# Tuning an antibody against a TfoX N-terminal domain-containing protein

The target was a TfoX N-terminal domain-containing protein from Actinomycetes.

Target sequence: MTARVAPDPAQAELLDRLRSALEDRHPREVRMFGGISFMIDGRMIAAARRHGELLLRIDPANSERLLGEPFAQPARMGPSRTMERSWIAVNPEGLTGQRLIEWLAQALSFHAAQASLREQHSPVEQ

Starting antibody Fv, with heavy (HC) and light (LC) chains each numbered sequentially: VH: EVQLVESGGGLVQPKGSLKLSCAASGFTFQFHSMNWVRQAPGKGLEWVARILGEIKNYVTYYADSVKDRFTISRDDSQSMLYLQMNNLKTEDTAMYYCVRKGWEYWGQGTSVTVSS VL: DIQMTQSPASLSASVGETVTITCRASGNIKNVLAWFQQKQGKSPQLLVYNGNTLGDGVPSRFSGSGSGTQYSLKINSLQPEDFGSYYCQHNYQFPSTFGGGTKLEIK

Predicted starting complex, target first:
């Protein structure tokens, strides 16, 4: 029998907030190392990491602007690797109140743009 | 551990009113959408009402069978869910369950009987 | 509104048999479907969510399958404790609706 590692309180709170914010989208949750990723149509929107860190997938064209926001930084994969420009991490201090919804809007806007691009390429397969 | 405990059921005459309560514990109540589901004696399950959590601004939804007669509400400071039932009919006779969105946590139910 | 048509309404089976309960949705619910077991006098208990994912602590003899509008709950090697009622439910869009239920009797 393998004991489960309970999420820390900040991660658990972020999970609950993400589930509520995205409930009408019916995301699938995938356990990742140290975090829970929310998948919509097979693509990651956001993840709740340890200590309440939000990981987001955003339009890389907006990366410089969004990284200028308080508590936002380039996302890392472990201590030694920075993820691609489409990934931003936000500390819990940047997620209070409606700030979480504002960040999610960035990720959902990018997701919608990617879905539109797929539809354009898919019809060519005729 | 998540717990949901309903109360406030009882016997009431048609056209009467009754207010059900559900006490929640073991989770951060304000972040969760909550539901009422009922089951008439010997019958199946019927969803009654839903109230969304804080981040979705507490939007409410009702089944057509109870719309304009029932009001779902919540008090996040006390972790309480409510169902105000007005203009009750005999067909509202049922066991009423408090259920958290995600559907894994149900209360034990509170019985409502609407009879002359 | 999306309606759930559940069949059969009742079913008798022996311990050790395999049974299948089905639900048909009147529109695509994209696997946003749950199955519940309800024993007499008790609250419903979640068995399966998202069409095919077992709830915590649910025995592996239960399995869900299906997609689009057609979904099934399969119970392998029936046990005496599996007696009771079973319900499907979609939560894809408002309003959420339940199937009419299946009463499973063990004989």
């Amino acid at each position: 029998m393998t004991a489960r590692v309970a999420p820390d309180p900040a991660q658990a709170e972020l999970l609950d907030r993400l589930r509520s914010a995205l409930e009408d989208r019916h995301p699938r949750e995938v356990r990742m190392f140290g975090g829970i990723s929310f998948m919509i149509d097979g693509r990651m929107i956001a993840a709740a990491r340890r200590h309440g860190e939000l990981l987001l997938r955003i339009d890389p064209a907006n990366s410089e602007r969004l990284l200028g926001e308080p508590f936002a930084q380039p996302a890392r994969m472990g201590p030694s690797r920075t993820m691609e420009r489409s990934w931003i991490a936000v500390n819990p201090e940047g997620l209070t109140g409606q700030r979480l919804i504002e960040w999610l809007a960035q990720a959902l806007s990018f997701h919608a743009a990617q879905a539109s691009l797929r539809e354009q390429h898919s019809p060519v397969e005729q | 551990e998540v717990q949901l405990v309903e109360s406030g059921g009882g016997l009431v005459q048609p056209k009467g009113s009754l207010k059900l309560s559900c006490a929640a514990s073991g989770f951060t109540f304000q972040f969760h959408s909550m539901n009422w589901v009922r089951q008439a004696p010997g019958k199946g399950l019927e969803w009654v009402a839903r109230i969304l959590g804080e981040i979705k601004n507490y939007v409410t939804y009702y089944a057509d069978s109870v719309k304009d007669r029932f009001t779902i509400s919540r008090d996040d400071s006390q972790s309480m869910l409510y169902l105000q039932m007005n203009n009750l009919k005999t067909e509202d006779t049922a066991m009423y369950y408090c259920v958290r969105k995600g559907w894994e946590y149900w209360g034990q139910g509170t019985s409502v009987t609407v009879s002359s | 509104d999306i309606q759930m048509t559940q069949s059969p309404a009742s079913l008798s089976a022996s311990v050790g048999e395999t049974v299948t309960i089905t639900c048909r949705a009147s529109g695509n619910i994209k696997n946003v479907l749950a199955w519940f077991q309800q024993k007499q006098g008790k609250s419903p208990q979640l068995l399966v969510y998202n069409g095919n994912t077992l709830g915590d602590g649910v025995p592996s003899r239960f399995s869900g399958s299906g997609s689009g509008t057609q979904y099934s709950l399969k119970i392998n090697s029936l046990q005496p404790e599996d007696f009771g009622s079973y319900y499907c439910q979609h939560n894809y869009q408002f309003p959420s609706t339940f199937g009419g239920g299946t009463k499973l009797e063990i004989k």

All structures and binding changes here were predicted by computation, not observed in experiments.

## LC Tyr92→Asn

This variant seemed, by prediction, to bind far more weakly than its parent, the starting design. In CDR-L3, Tyr92 had rested against target His26 and hydrogen-bonded to it through its own backbone. With Asn, the complex could not be modelled reliably. Asn retains that backbone, so the missing ring was the likelier problem.

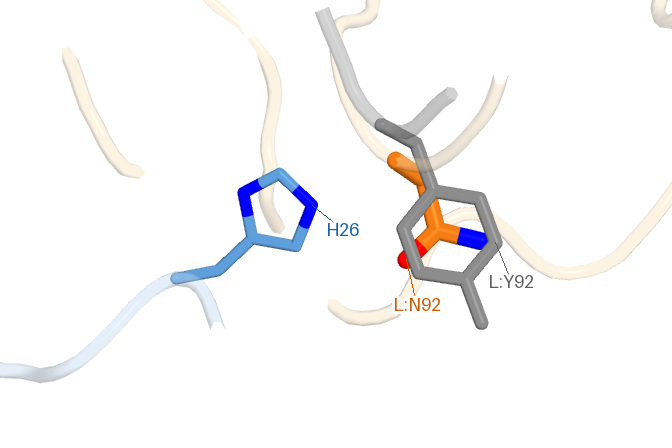
LC Tyr92→Asn beside target His26, with the old side chain gray, the new one orange and target residues blue. Each close-up shows one of several predicted models, with close polar atoms joined by dashes; the text follows the consensus of the predictions, so the two can differ.

## HC Ile55→Phe + LC Tyr92→Thr

These substitutions made the antibody a far weaker predicted binder, with no dependable pose. Ile55 in CDR-H2 had nestled against target Ser20, Ala21, Leu100 and Ile101, across two helices. Phe may have been too bulky there, while Thr again removed the ring beside target His26.

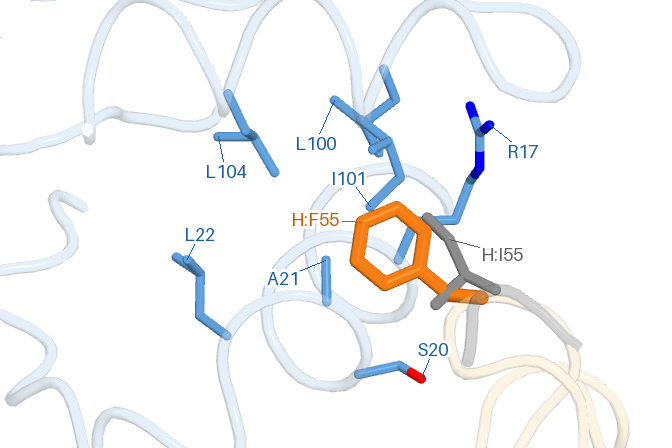
HC Ile55→Phe laid onto the parent's pose, near target Ser20, Ala21, Leu100 and Ile101.

## HC Leu52→Val + HC Ile55→Phe

For this pair, predicted association was strongly disfavored relative to the parent, and the pose was uncertain. Leu52 in CDR-H2 had only grazed target Glu23, making Phe55 the likelier cause, although it was never tested alone.

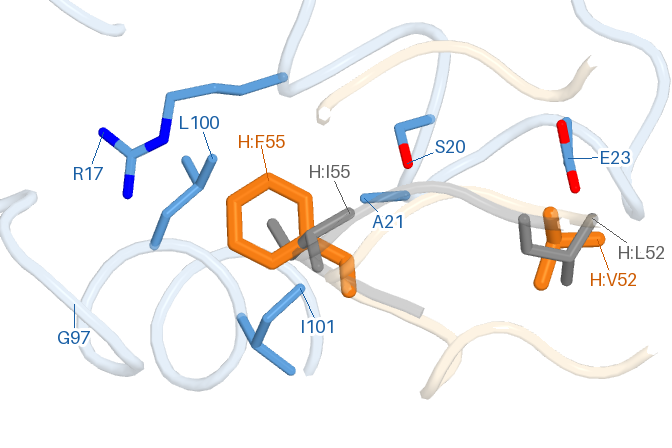
HC Leu52→Val + HC Ile55→Phe near target Ser20, Ala21, Glu23, Leu100 and Ile101.

## HC Lys56→Arg + LC Tyr92→Asp

This variant appeared to bind far less strongly in the model, which found no reliable pose. Lys56 in CDR-H2 had formed a salt bridge with target Asp24. Arg kept the positive charge, so replacing the Tyr92 ring with a small acid looked more suspect.

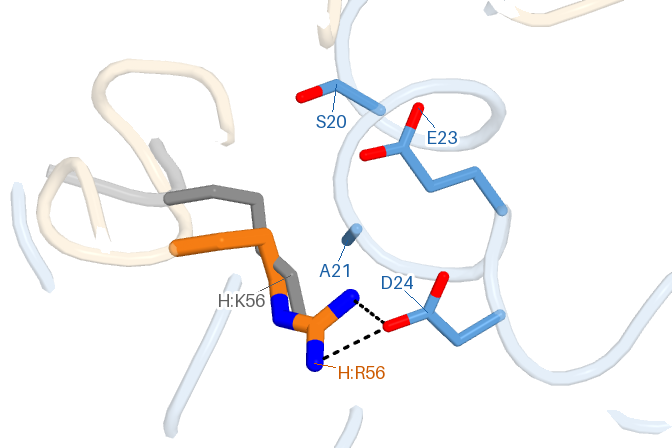
HC Lys56→Arg near target Ser20, Ala21, Glu23 and Asp24.

## HC Ile55→Glu

This substitution left predicted binding about equal to the parent's. Glu still lay against target Ser20 and Ala21, but exchanged the hydrophobic contacts with Leu100 and Ile101 for a salt bridge with Arg17. The gain and loss apparently cancelled, and Ile stayed.

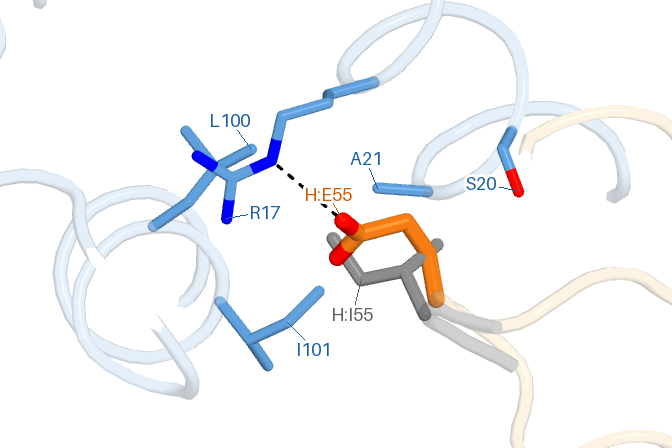
HC Ile55→Glu among target Arg17, Ser20, Ala21, Leu100 and Ile101.

## HC Thr28→Ser + LC Asn50→Asp

With these substitutions, predicted association was less favorable than the parent's. In CDR-H1, Ser28 merely brushed target Asp16, as Thr had. In CDR-L2, Asp50 kept Asn's contact with target Arg28 and added a salt bridge and a backbone hydrogen bond. These seemingly better contacts did not explain the decline.

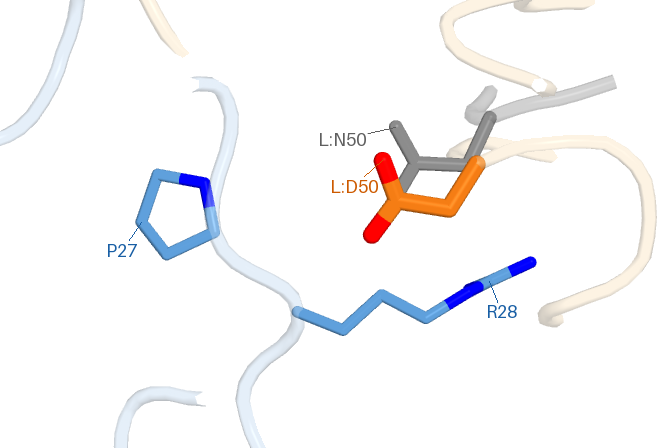
LC Asn50→Asp beside target Pro27 and Arg28.

## HC Phe31→Ile + HC Ser33→Tyr

The model suggested far weaker binding for this CDR-H1 variant and could not place it confidently. Phe31 had lain across target Glu13, Asp16 and Arg17, while Ser33 had hydrogen-bonded to Glu23. Ile offered less surface to the helix, and Tyr may have crowded a spot suited to a small hydroxyl.

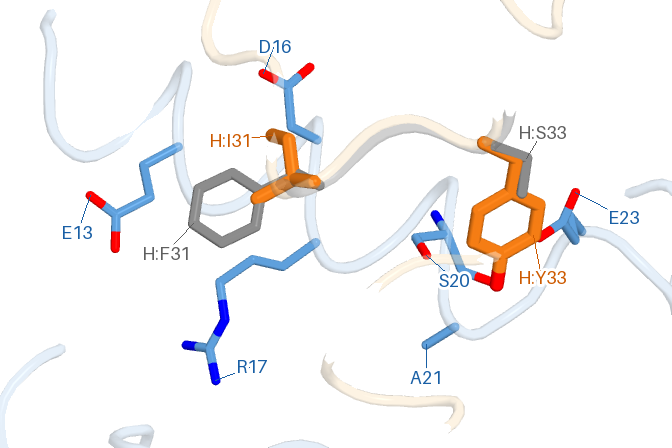
HC Phe31→Ile + HC Ser33→Tyr laid onto the parent's pose, near target Glu13, Asp16, Arg17 and Glu23.

## HC Ser33→Arg + LC Val32→Ala

This pair rendered the antibody a much poorer predicted binder, without a trustworthy pose. Arg complemented target Glu23 in charge but may not have fitted in Ser's space. Ala also shortened the CDR-L1 side chain that had leaned on target His26.

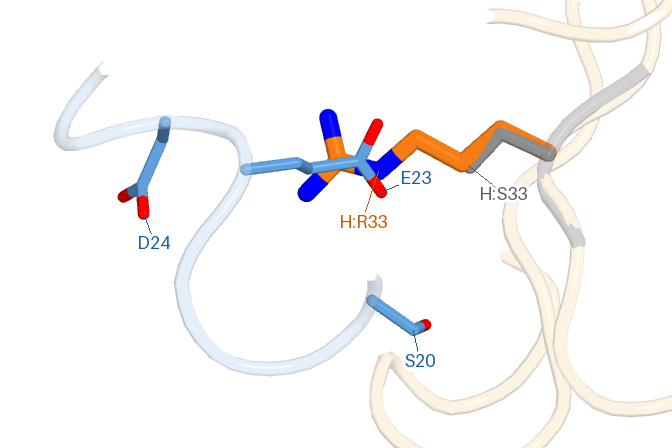
HC Ser33→Arg laid onto the parent's pose, near target Ser20, Glu23 and Asp24.

## HC His32→Asn + LC Asn91→Tyr

For this variant, modelled association was disfavored relative to the parent. Asn32 in CDR-H1 lost the hydrogen bond from His to target Asp16. In CDR-L3, Tyr91 turned a faint contact with target His26 into a backbone hydrogen bond, but LC Tyr92 stopped packing there. The losses presumably outweighed the gain.

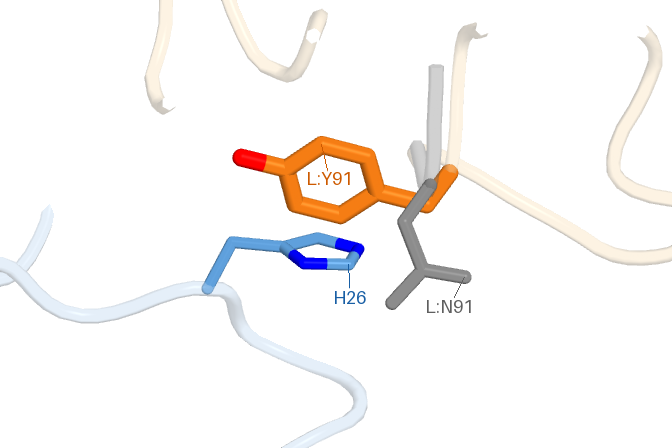
LC Asn91→Tyr beside target His26.

## HC His32→Trp + HC Leu52→Glu

This variant seemed to bind far more weakly in the prediction, and its pose was unresolved. Trp put a much larger ring where His had bonded to target Asp16, while Glu placed a negative charge near target Glu23. Crowding, repulsion or both could have been responsible.

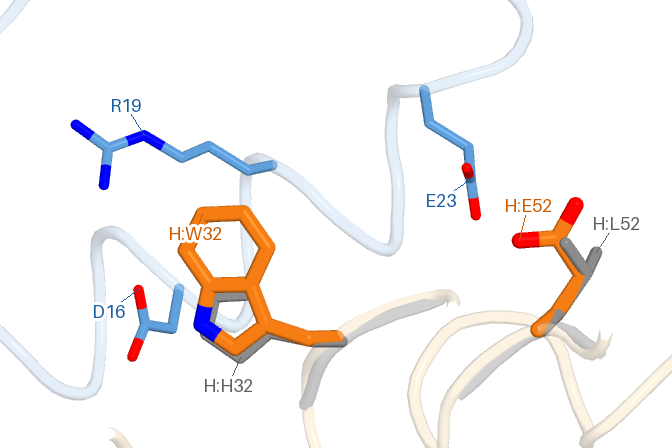
HC His32→Trp + HC Leu52→Glu laid onto the parent's pose, near target Asp16, Arg19 and Glu23.

## LC Asn52→Asp + LC Asn91→His

These substitutions made the antibody a stronger predicted binder. Asn52 in CDR-L2 had made no lasting contact, whereas Asp formed a salt bridge with target Arg28, which LC Asn50 stopped packing against. His91, like Asn, only skimmed target His26. The salt bridge was the plausible, though not isolated, cause, and this variant became the parent.

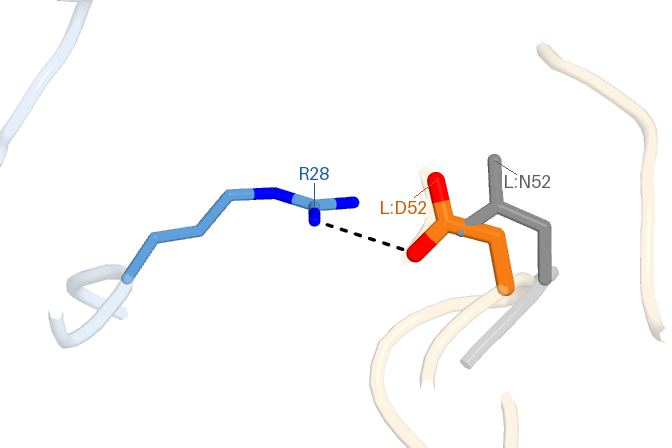
LC Asn52→Asp beside target Arg28.

## HC His32→Tyr + HC Lys56→His

With this pair, predicted association fell far below the new parent's, and no reliable pose emerged. His32 had hydrogen-bonded to target Asp16, and Lys56 had lain against target Ala21, bonding to its backbone. Tyr was bulkier than His, while His lacked Lys's reach and dependable charge, so either could have hurt.

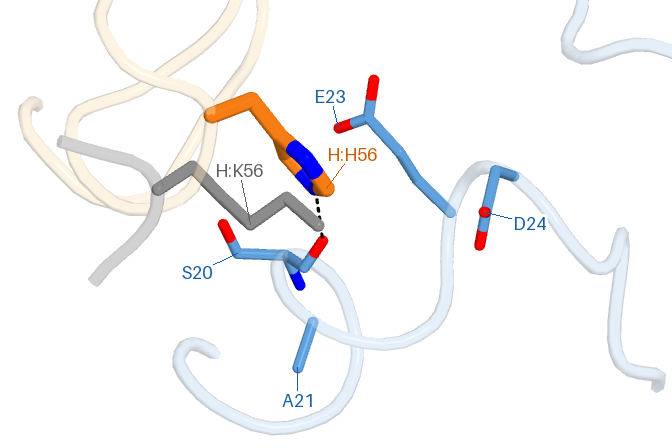
HC Lys56→His near target Ser20, Ala21, Glu23 and Asp24.

## HC Lys101→Gln

This variant appeared to bind more strongly in the model and became the parent. Lys101 in CDR-H3 had scarcely reached target Glu23, whereas Gln hydrogen-bonded to the backbone of target Arg19. HC Leu52 also settled against Glu23, and HC Lys56 against Ser20. A well-placed neutral amide evidently served better than a loosely engaged charge.

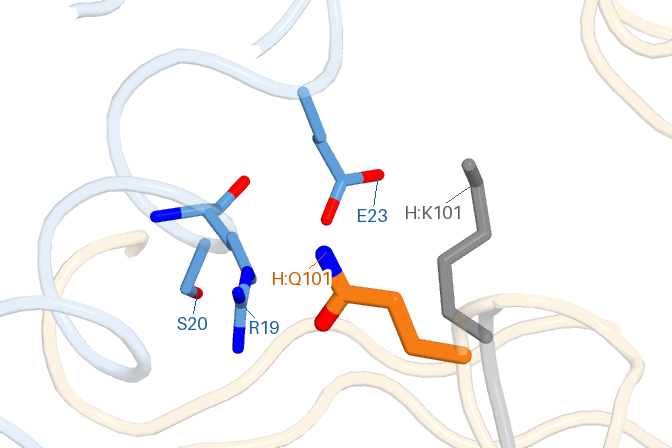
HC Lys101→Gln near target Arg19, Ser20 and Glu23.

## HC Arg50→Lys + HC Lys56→Gln

These CDR-H2 substitutions greatly weakened predicted binding. Lys50 preserved Arg's salt bridge with target Glu23. Gln56 hydrogen-bonded to the backbone of target Ser20 and Ala21, but gave up Lys's packing there and its salt bridge with Asp24. Neighboring contacts shifted too, though the lost charge pair was a likely contributor.

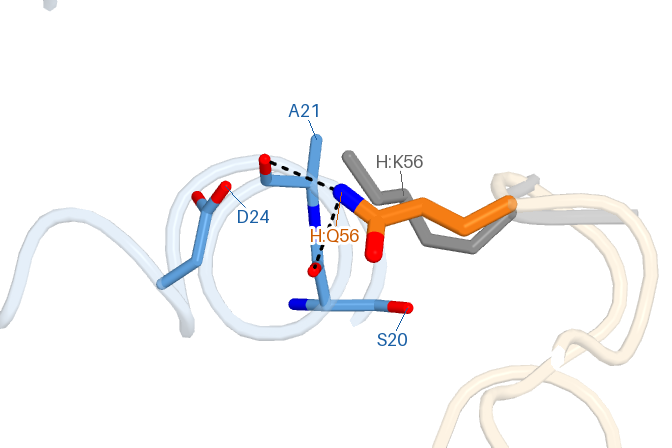
HC Lys56→Gln near target Ser20, Ala21 and Asp24.

## HC Gly53→Ala + HC Gly102→Arg

For this variant, predicted association was favored over the parent's, so both substitutions were carried forward. Ala53 in CDR-H2 remained at the fringe of target Ser20. In CDR-H3, where Gly had made no steady contact, Arg102 lay along target Arg19 and formed a salt bridge with Glu29. This may have outweighed the like charge of Arg19 and HC Leu52's lost packing against Glu23.

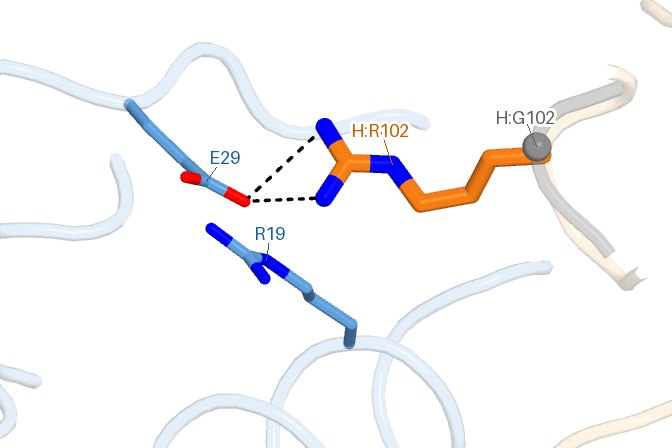
HC Gly102→Arg beside target Arg19 and Glu29.

## HC Phe31→Tyr + HC Arg102→Gln

This variant seemed, by prediction, to bind about as strongly as the parent, which was retained. Tyr31 kept Phe's contacts and added a hydrogen bond to target Glu13. Gln102 hardly reached target Arg19 or Glu29, shedding both the salt bridge and the repulsion. The effects may have offset each other, or each may have been small.

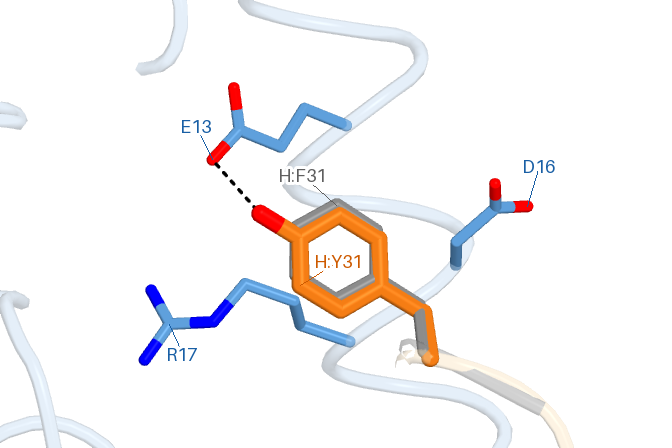
HC Phe31→Tyr against target Glu13, Asp16 and Arg17.

## LC Tyr92→Trp

This substitution left the antibody about equally potent in predicted binding, and Tyr stayed. Trp preserved both the packing and the backbone hydrogen bond with target His26. Set against the Asn, Thr and Asp variants, this suggested that a large ring mattered more than Tyr's hydroxyl.

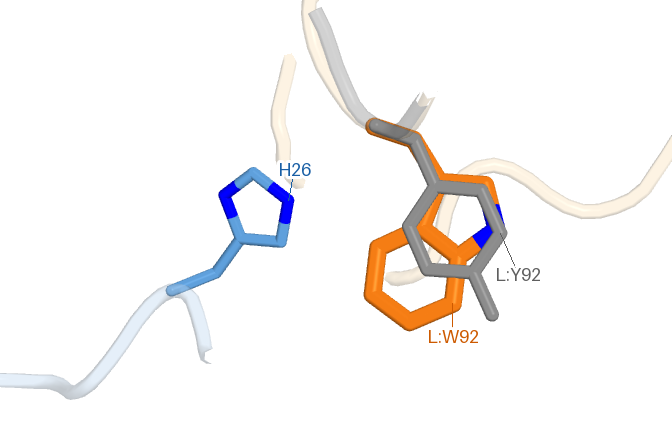
LC Tyr92→Trp beside target His26.

## What the predictions favor for this target

The best design carried HC Gly53→Ala + HC Lys101→Gln + HC Gly102→Arg + LC Asn52→Asp + LC Asn91→His. It had a confidently modelled interface and was predicted to bind far better than the start.

Final sequence: VH: EVQLVESGGGLVQPKGSLKLSCAASGFTFQFHSMNWVRQAPGKGLEWVARILAEIKNYVTYYADSVKDRFTISRDDSQSMLYLQMNNLKTEDTAMYYCVRQRWEYWGQGTSVTVSS VL: DIQMTQSPASLSASVGETVTITCRASGNIKNVLAWFQQKQGKSPQLLVYNGDTLGDGVPSRFSGSGSGTQYSLKINSLQPEDFGSYYCQHHYQFPSTFGGGTKLEIK

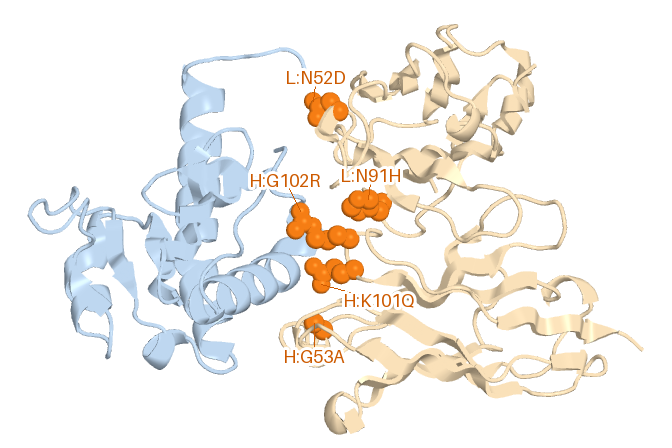
The final complex, with the target pale blue, the antibody pale orange and the substituted side chains as orange spheres.

Along the target's Glu13–Asp24 helix, the predictions favored an aromatic ring at HC 31, His at HC 32 for Asp16, and small Ser at HC 33 for Glu23. Positive HC Arg50 and Lys56 met Glu23 and Asp24, and HC Gln101 engaged the Arg19 backbone. HC 55 accepted either Ile, facing target Leu100 and Ile101, or Glu, facing Arg17.

Beyond the helix, target His26 was best served by Tyr or Trp at LC 92, alongside LC Val32. The strand's Arg28 and Glu29 paired with LC Asp52 and HC Arg102, although neither substitution was tested alone.

The predictions argued against small polar residues at LC 92. Less certainly, because the substitutions came in pairs, they disfavored Phe at HC 55, bulk at HC 33, and replacing HC His32 or Lys56. A new salt bridge did not guarantee a predicted gain, as the LC Asp50 variant showed.